User: The target is a MarR family winged helix-turn-helix transcriptional regulator from Micrococcaceae: MDLGRSAVIGRIHRISRIVQLRSDRILERSGLGRGEFDVLGVLMRTGRAMAPTEIALALSASPAGTTKRVQKLLAAGFLIRKPHQTDKRSALLETTNHARDKFPALLEAITTMEIEVLKALGPESLDVLDDALGRLLSGLESPAT

The starting design is a 63-residue minibinder: MRRLKDMSDEELLRLFRRFLSFFFNSNDKGEADELYEELYAIAERQNSRIARPILRYLRRFRR

The two are predicted to dock like this:
């Protein structure tokens, strides 16, 4: 058994799960999951109303998953629908004042947690890890040769 | 001149939190851009355990 390769993949999996759980704990207090947080993040960063298809594209997420997150955010008062001016079957999504009041604190808590995780590595080690993970990700996302 | 703008980790985190606040206030867009550039330069220079992750988050905000 190649314990070196098994240990690396196992560590990636375990770290991802721990970070996800910590994210979920932070977001649960506001009634959100990570998916809803990411949708809010796109809208807050762009600062404009967006169609669900635009949001899905920005997140590299499925349309169905995006619709589910949007519906939850609408019900919780974080988003409102705006009618598309020329296509009434289309809706644009915009953040509410509730979202603008809540999101900065959520982002601050999430990024503080993530920075706390990453400070276990010195700057040089973090750069090396980031480069290595980037290479792995590129290999996984590249078209088959 | 020695760079006396090196910040403690706490000061750097505080500055990052201010940037996030200004970034989400549409009326403060110009100030957010100035703070972004200042924060980016400081984080890049300091190369600390706190500064490096902050720098990576700032790169995600680049348009």

Where do they meet?

Expert: The binder's first and third helices lie against a mostly helical surface: the target's M44, R45 and much of R100 to D130. Exposed hydrophobic side chains there, such as L107, I115 and L126, are bordered by acidic ones, including E108, E114, D127 and D130. Every structure and binding effect described here is computed, not measured.

User: Taking the start as the working design, what does the binder replacement F23D do?

Expert: The mutant is predicted to bind worse. F23, in the first helix, only grazes the target's M44 and R45, yet with aspartate the complex cannot be modelled reliably. So slight a contact hardly explains the result, and F23 stays.

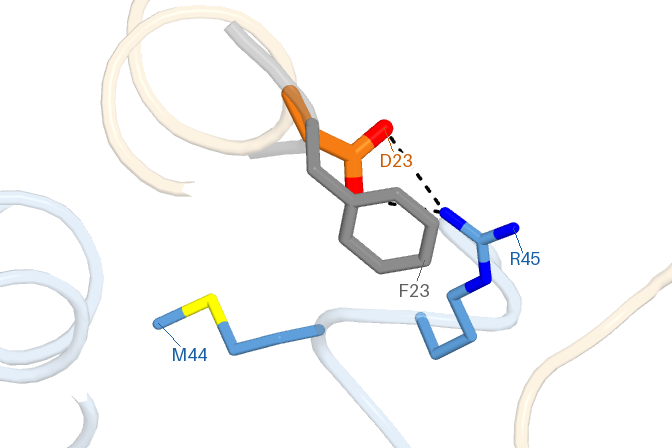
F23D beside the target's M44 and R45, with the old side chain gray, the new one orange and target residues blue. In every panel, a dashed line is a polar contact in that particular model; only those that persist from model to model count as bonds in the text.

User: And R49Q, in the third helix?

Expert: Computed binding goes down. R49 hydrogen-bonds to the target's backbone at K119, A120 and L121 and rests against K119, L121 and G122. Glutamine may be unable to reproduce those bonds, though the mutant's placement is too uncertain to tell.

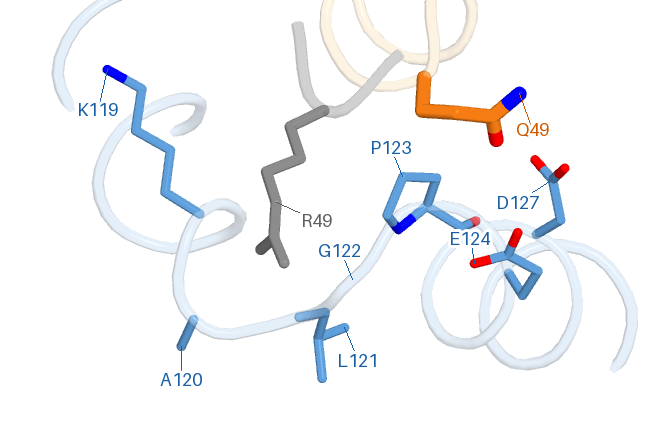
R49Q with the target's K119 to E124 and D127.

User: What about F24M, I50Y and R52E together?

Expert: This mutant is expected to be a weaker binder. F24 sits among the target's M44, F103, P104 and L107, I50 touches K119, and R52 forms a salt bridge with D127. No dependable complex emerges afterwards. Glutamate facing D127 could be repulsive, but no single replacement can be blamed.

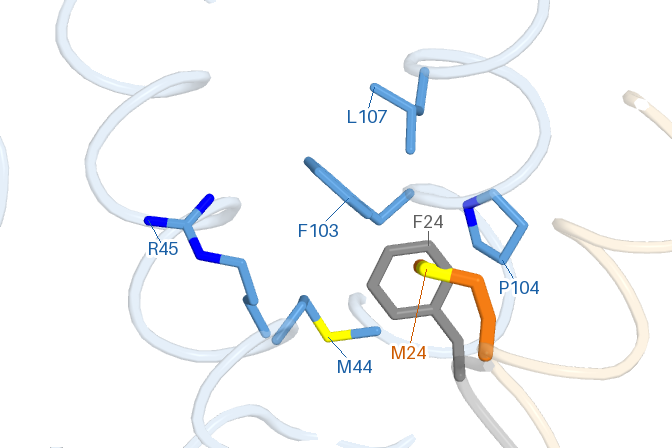
F24M, laid onto the earlier design's pose, with the target's M44, R45, F103, P104 and L107.

User: How does R56F fare?

Expert: It comes out ahead in the prediction. R56, in the third helix, forms salt bridges with the target's D127 and D130. Phenylalanine gives them up and lies against L126 and D130. Covering the exposed leucine is probably worth more than ion pairs that compete with water. R56F joins the working design.

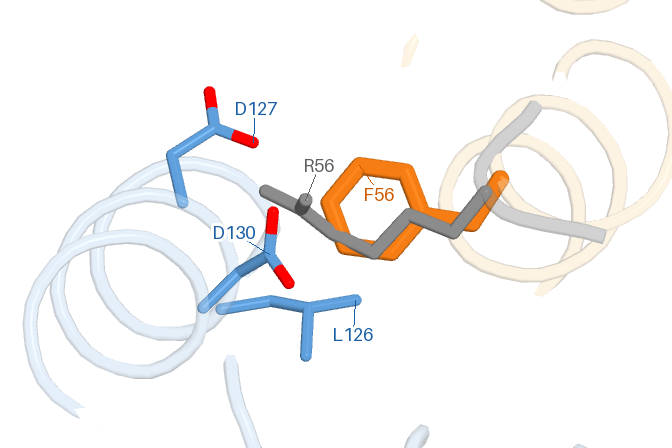
R56F with the target's L126, D127 and D130.

User: And R52F, one turn away?

Expert: That is predicted to be severely damaging. R52 lies along the target's P123 and L126 while pairing with D127, and the mutant has no well-defined docking position. Arginine seems to suit this spot by offering both a greasy stem and a charged tip. It may matter more now that position 56 no longer pairs with D127.

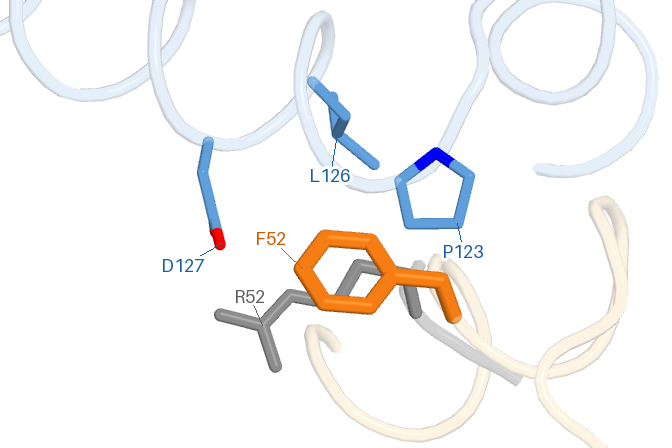
R52F with the target's P123, L126 and D127.

User: What happens with P53A?

Expert: Computed binding drops sharply. P53, in the third helix, nestles against the target's I115, L118 and L126. Alanine may be too small for that hydrophobic patch, although the mutant yields no trustworthy complex to inspect. The working design is unchanged.

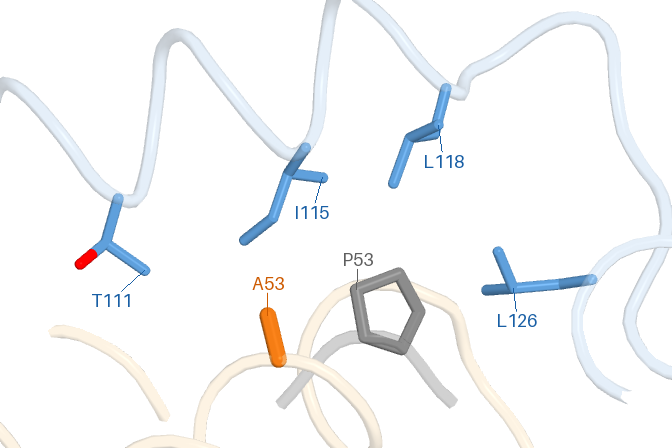
P53A with the target's T111, I115, L118 and L126.

User: What do I50T, P53V and Y57R do together?

Expert: The mutant is predicted to bind better, and all three are kept. Y57 touched the target's T111, E114 and I115 and hydrogen-bonded to E114. R57 forms a salt bridge with E114, hydrogen-bonds to T111 and reaches L107. T50 and V53 both retain the target's I115, but the former loses K119 and the latter L118 and L126.

Elsewhere, the binder's L20 gains the target's P104, F24 loses L107, and R49 trades its backbone bonds to A120 and L121 for one to I115, also meeting L118. The new charge pair plausibly helps, but its share cannot be isolated. Proline itself is evidently dispensable in this combination.

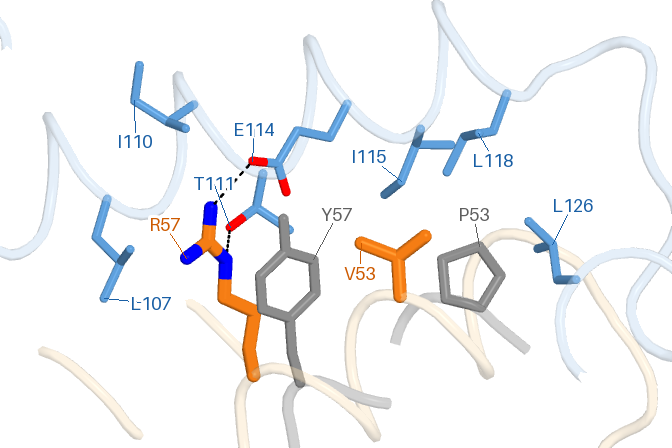
Y57R and P53V with the target's L107, T111, E114, I115, L118 and L126.

User: What about R49V?

Expert: It is expected to be a much stronger binder and becomes the working design. Valine gives up arginine's hydrogen bonds to the target's backbone, keeps L118, K119 and L126, and adds G122 and P123. The binder's D9 also gains a salt bridge with the target's K119. A compact nonpolar side chain seems to fit this corner better than a long polar one, consistent with the glutamine result, though that came from an earlier background.

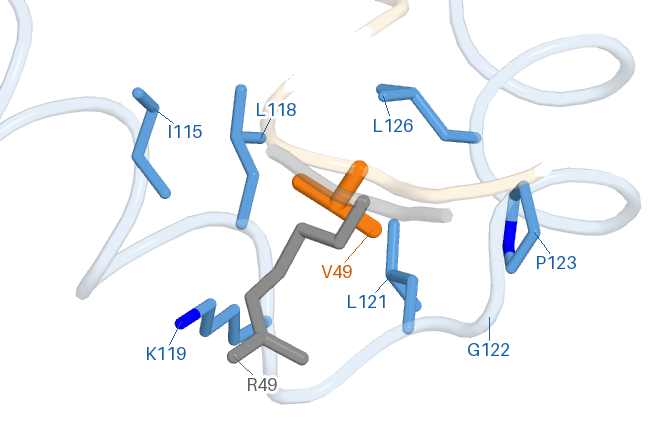
R49V with the target's I115, L118, K119, G122, P123 and L126.

User: And L13M, E34R and A41K?

Expert: Computed binding is about the same, so they are left out. In the first helix, M13 keeps leucine's contact with the target's I115 and adds T111, without evident benefit. Positions 34 and 41, in the second helix, stay clear of the target.

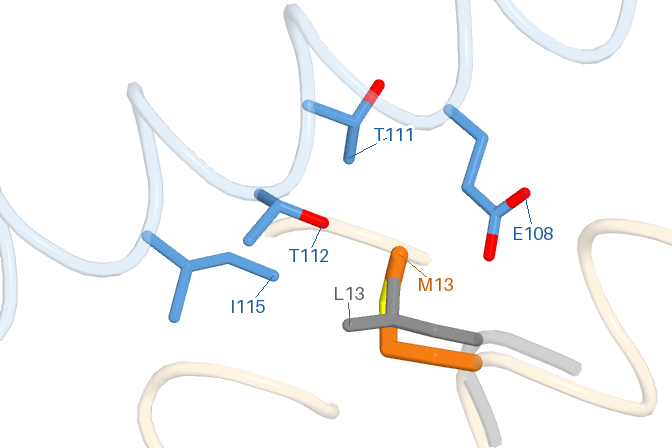
L13M with the target's E108, T111, T112 and I115.

User: How do F16H, F24T and N47V fare?

Expert: They come out behind in the prediction. H16 only brushes the target's T111, where phenylalanine rested. T24 keeps M44 and gains R100 but loses F103 and P104. In the loop, V47 keeps the target's P123 but cannot make asparagine's hydrogen bond to E124. The binder's R52 also loses L126. Any of these losses could contribute.

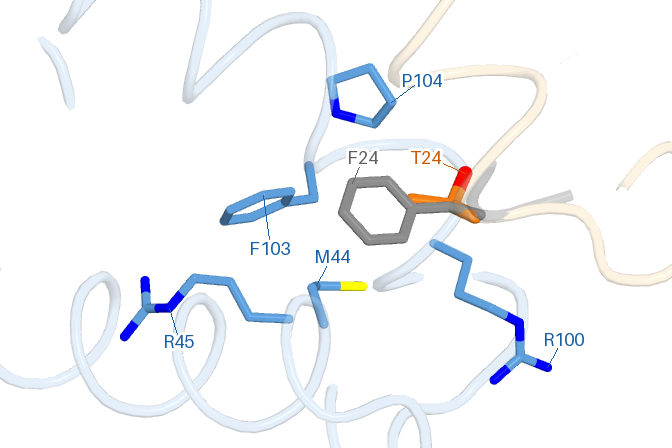
F24T with the target's M44, R45, R100, F103 and P104.

User: What does F61Y do?

Expert: It is predicted to be tolerated, with no clear gain. Near the end of the third helix, either ring touches the target's L107, and tyrosine also reaches R45. The shared ring probably supplies what matters. F61 stays.

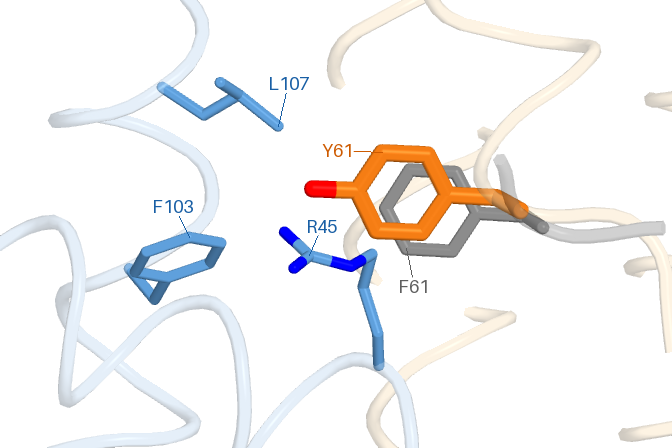
F61Y with the target's R45, F103 and L107.

User: And L15A?

Expert: Predicted binding holds level. Neither side chain at this first-helix position has a lasting contact with the target, which fits the lack of effect. The working design retains leucine.

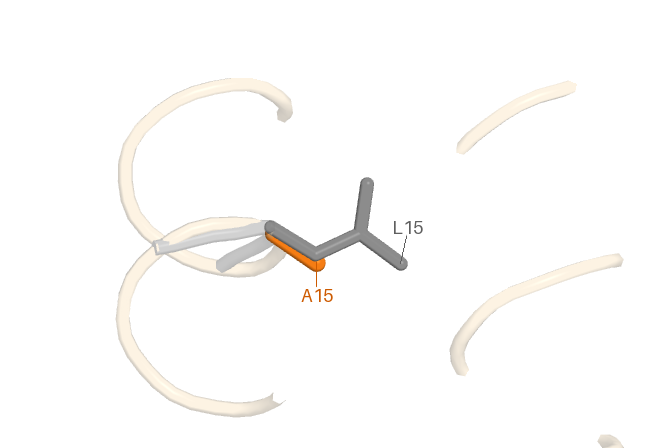
L15A, with no target residue near enough to be drawn.

User: What about L20F, F24M and N47G?

Expert: The mutant is predicted to bind worse. F20 touches the target's P104 and L107 just as leucine does. M24 exchanges F103 and P104 for R100 while keeping M44, and G47 loses the E124 hydrogen bond and most of its contact with P123. These losses resemble those with T24 and V47, suggesting that F24, N47 or both are useful.

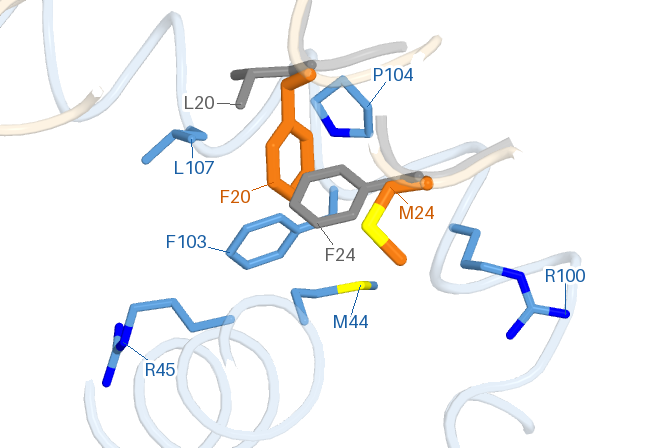
F24M and L20F with the target's M44, R100, F103, P104 and L107.

User: What happens with R14A, N25S and R60E?

Expert: The prediction shows little change, and none is adopted. Position 14 is off the interface. S25 loses asparagine's contact and backbone hydrogen bond with the target's R100. E60 removes a positive charge near the target's R45 but scarcely meets it. These effects may be small, or they may cancel.

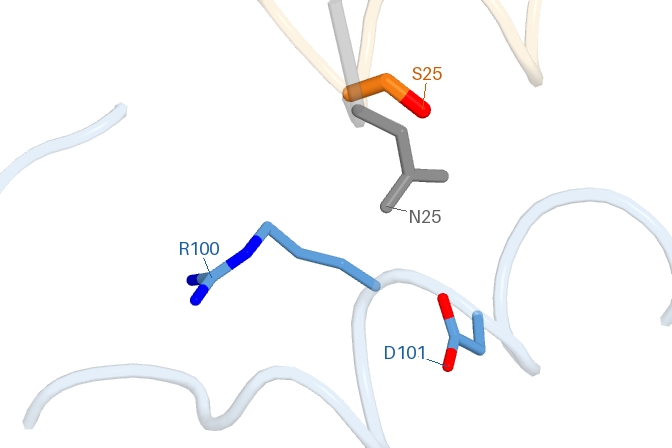
N25S with the target's R100 and D101.

User: And R17V, N47D and V53I?

Expert: Computed binding goes down. In the first helix, V17 still touches the target's E108 but loses arginine's salt bridge to it and the contact with A105. D47 keeps P123 but loses the hydrogen bond to E124, whose charge it now shares. I53 adds L118 to I115, while the binder's F16 loses T111. The lost polar interactions may outweigh the extra hydrophobic contact.

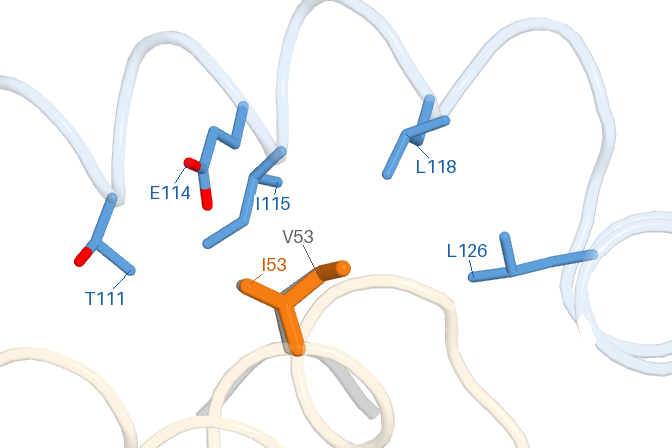
V53I with the target's T111, E114, I115, L118 and L126.

User: How do Y40K, R60E and R63Q fare?

Expert: They are predicted to be advantageous and enter the working design. Positions 40, in the second helix, and 63, in the tail, have no persistent target contact before or after. E60 again removes the like charge near the target's R45 while hardly touching it, and the binder's R59 gains a salt bridge with D130. Better charge matching is plausible, but R60E was also in a neutral mutant, so it cannot take the credit alone.

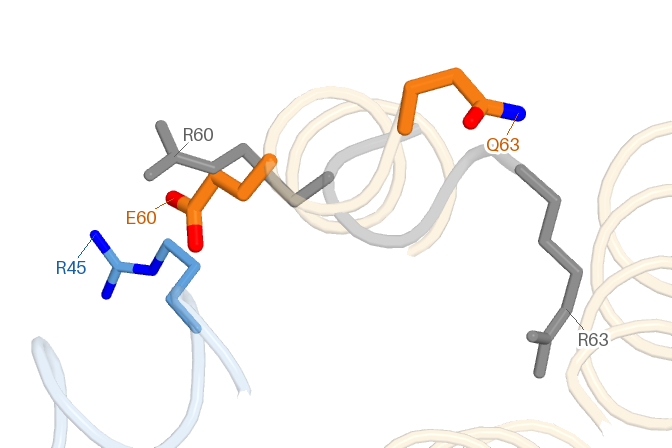
R60E and R63Q with the target's R45.

User: What does F16E do?

Expert: This mutant is expected to be a weaker binder. Glutamate keeps little of the ring's contact with the target's T111, and the target's L107 gains the binder's F24 but loses R57. Histidine made similarly poor contact, suggesting that a large nonpolar side chain suits this spot. The target's nearby E108 may also repel an acid. F16 stays.

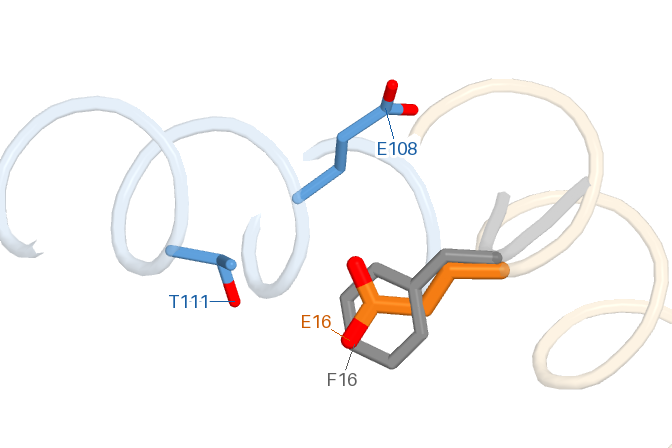
F16E with the target's E108 and T111.

User: And F22V, K29P and E31K?

Expert: Computed binding is essentially unchanged, so they are not kept. Position 22, in the first helix, and positions 29 and 31, in the second, do not engage the target in either form.

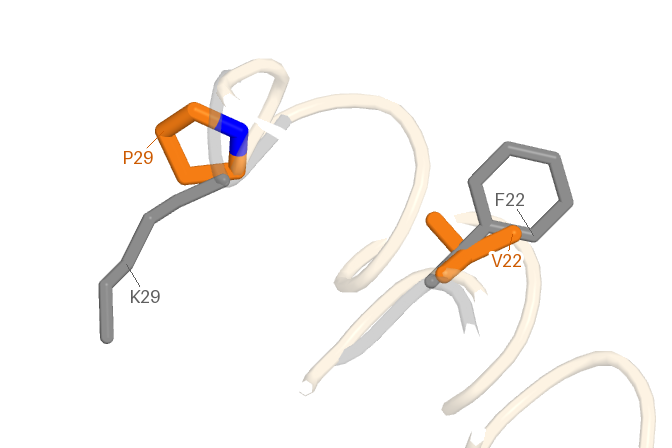
F22V and K29P, with no target residue close enough to be shown.

User: Which design is best overall?

Expert: The one carrying Y40K, R49V, I50T, P53V, R56F, Y57R, R60E and R63Q. It is predicted to bind far better than the start, with a confidently modelled interface: MRRLKDMSDEELLRLFRRFLSFFFNSNDKGEADELYEELKAIAERQNSVTARVILFRLREFRQ

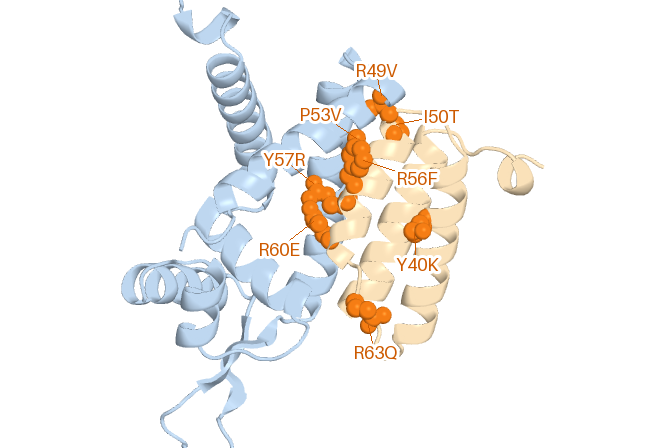
The final complex, with the target pale blue, the binder pale orange and side chains that differ from the start as orange spheres.

User: What does this target want from a binder?

Expert: The predictions favor hydrophobic cover with matched charges along its edges. In the binder's third helix, that means compact, nonpolar V49 against the target's L118 to P123, T50 and V53 against I115, and aromatic F56 over L126. In the first helix, F16 covers the target's T111, L20 meets P104 and L107, and F24 sits among M44, F103 and P104.

Around these, the binder's R17, R52, R57 and R59 pair with the target's E108, D127, E114 and D130 respectively. D9 pairs with the target's K119, and N47 hydrogen-bonds to E124. The evidence for R17, L20, F24, N47, T50, V53 and R57 comes from combined replacements, so it is less certain.

The predictions argue against acids at binder positions 16 and 23, glutamine at 49, alanine at 53 and phenylalanine in place of R52. They favor filling nonpolar patches while keeping a positive partner beside the target's acidic residues.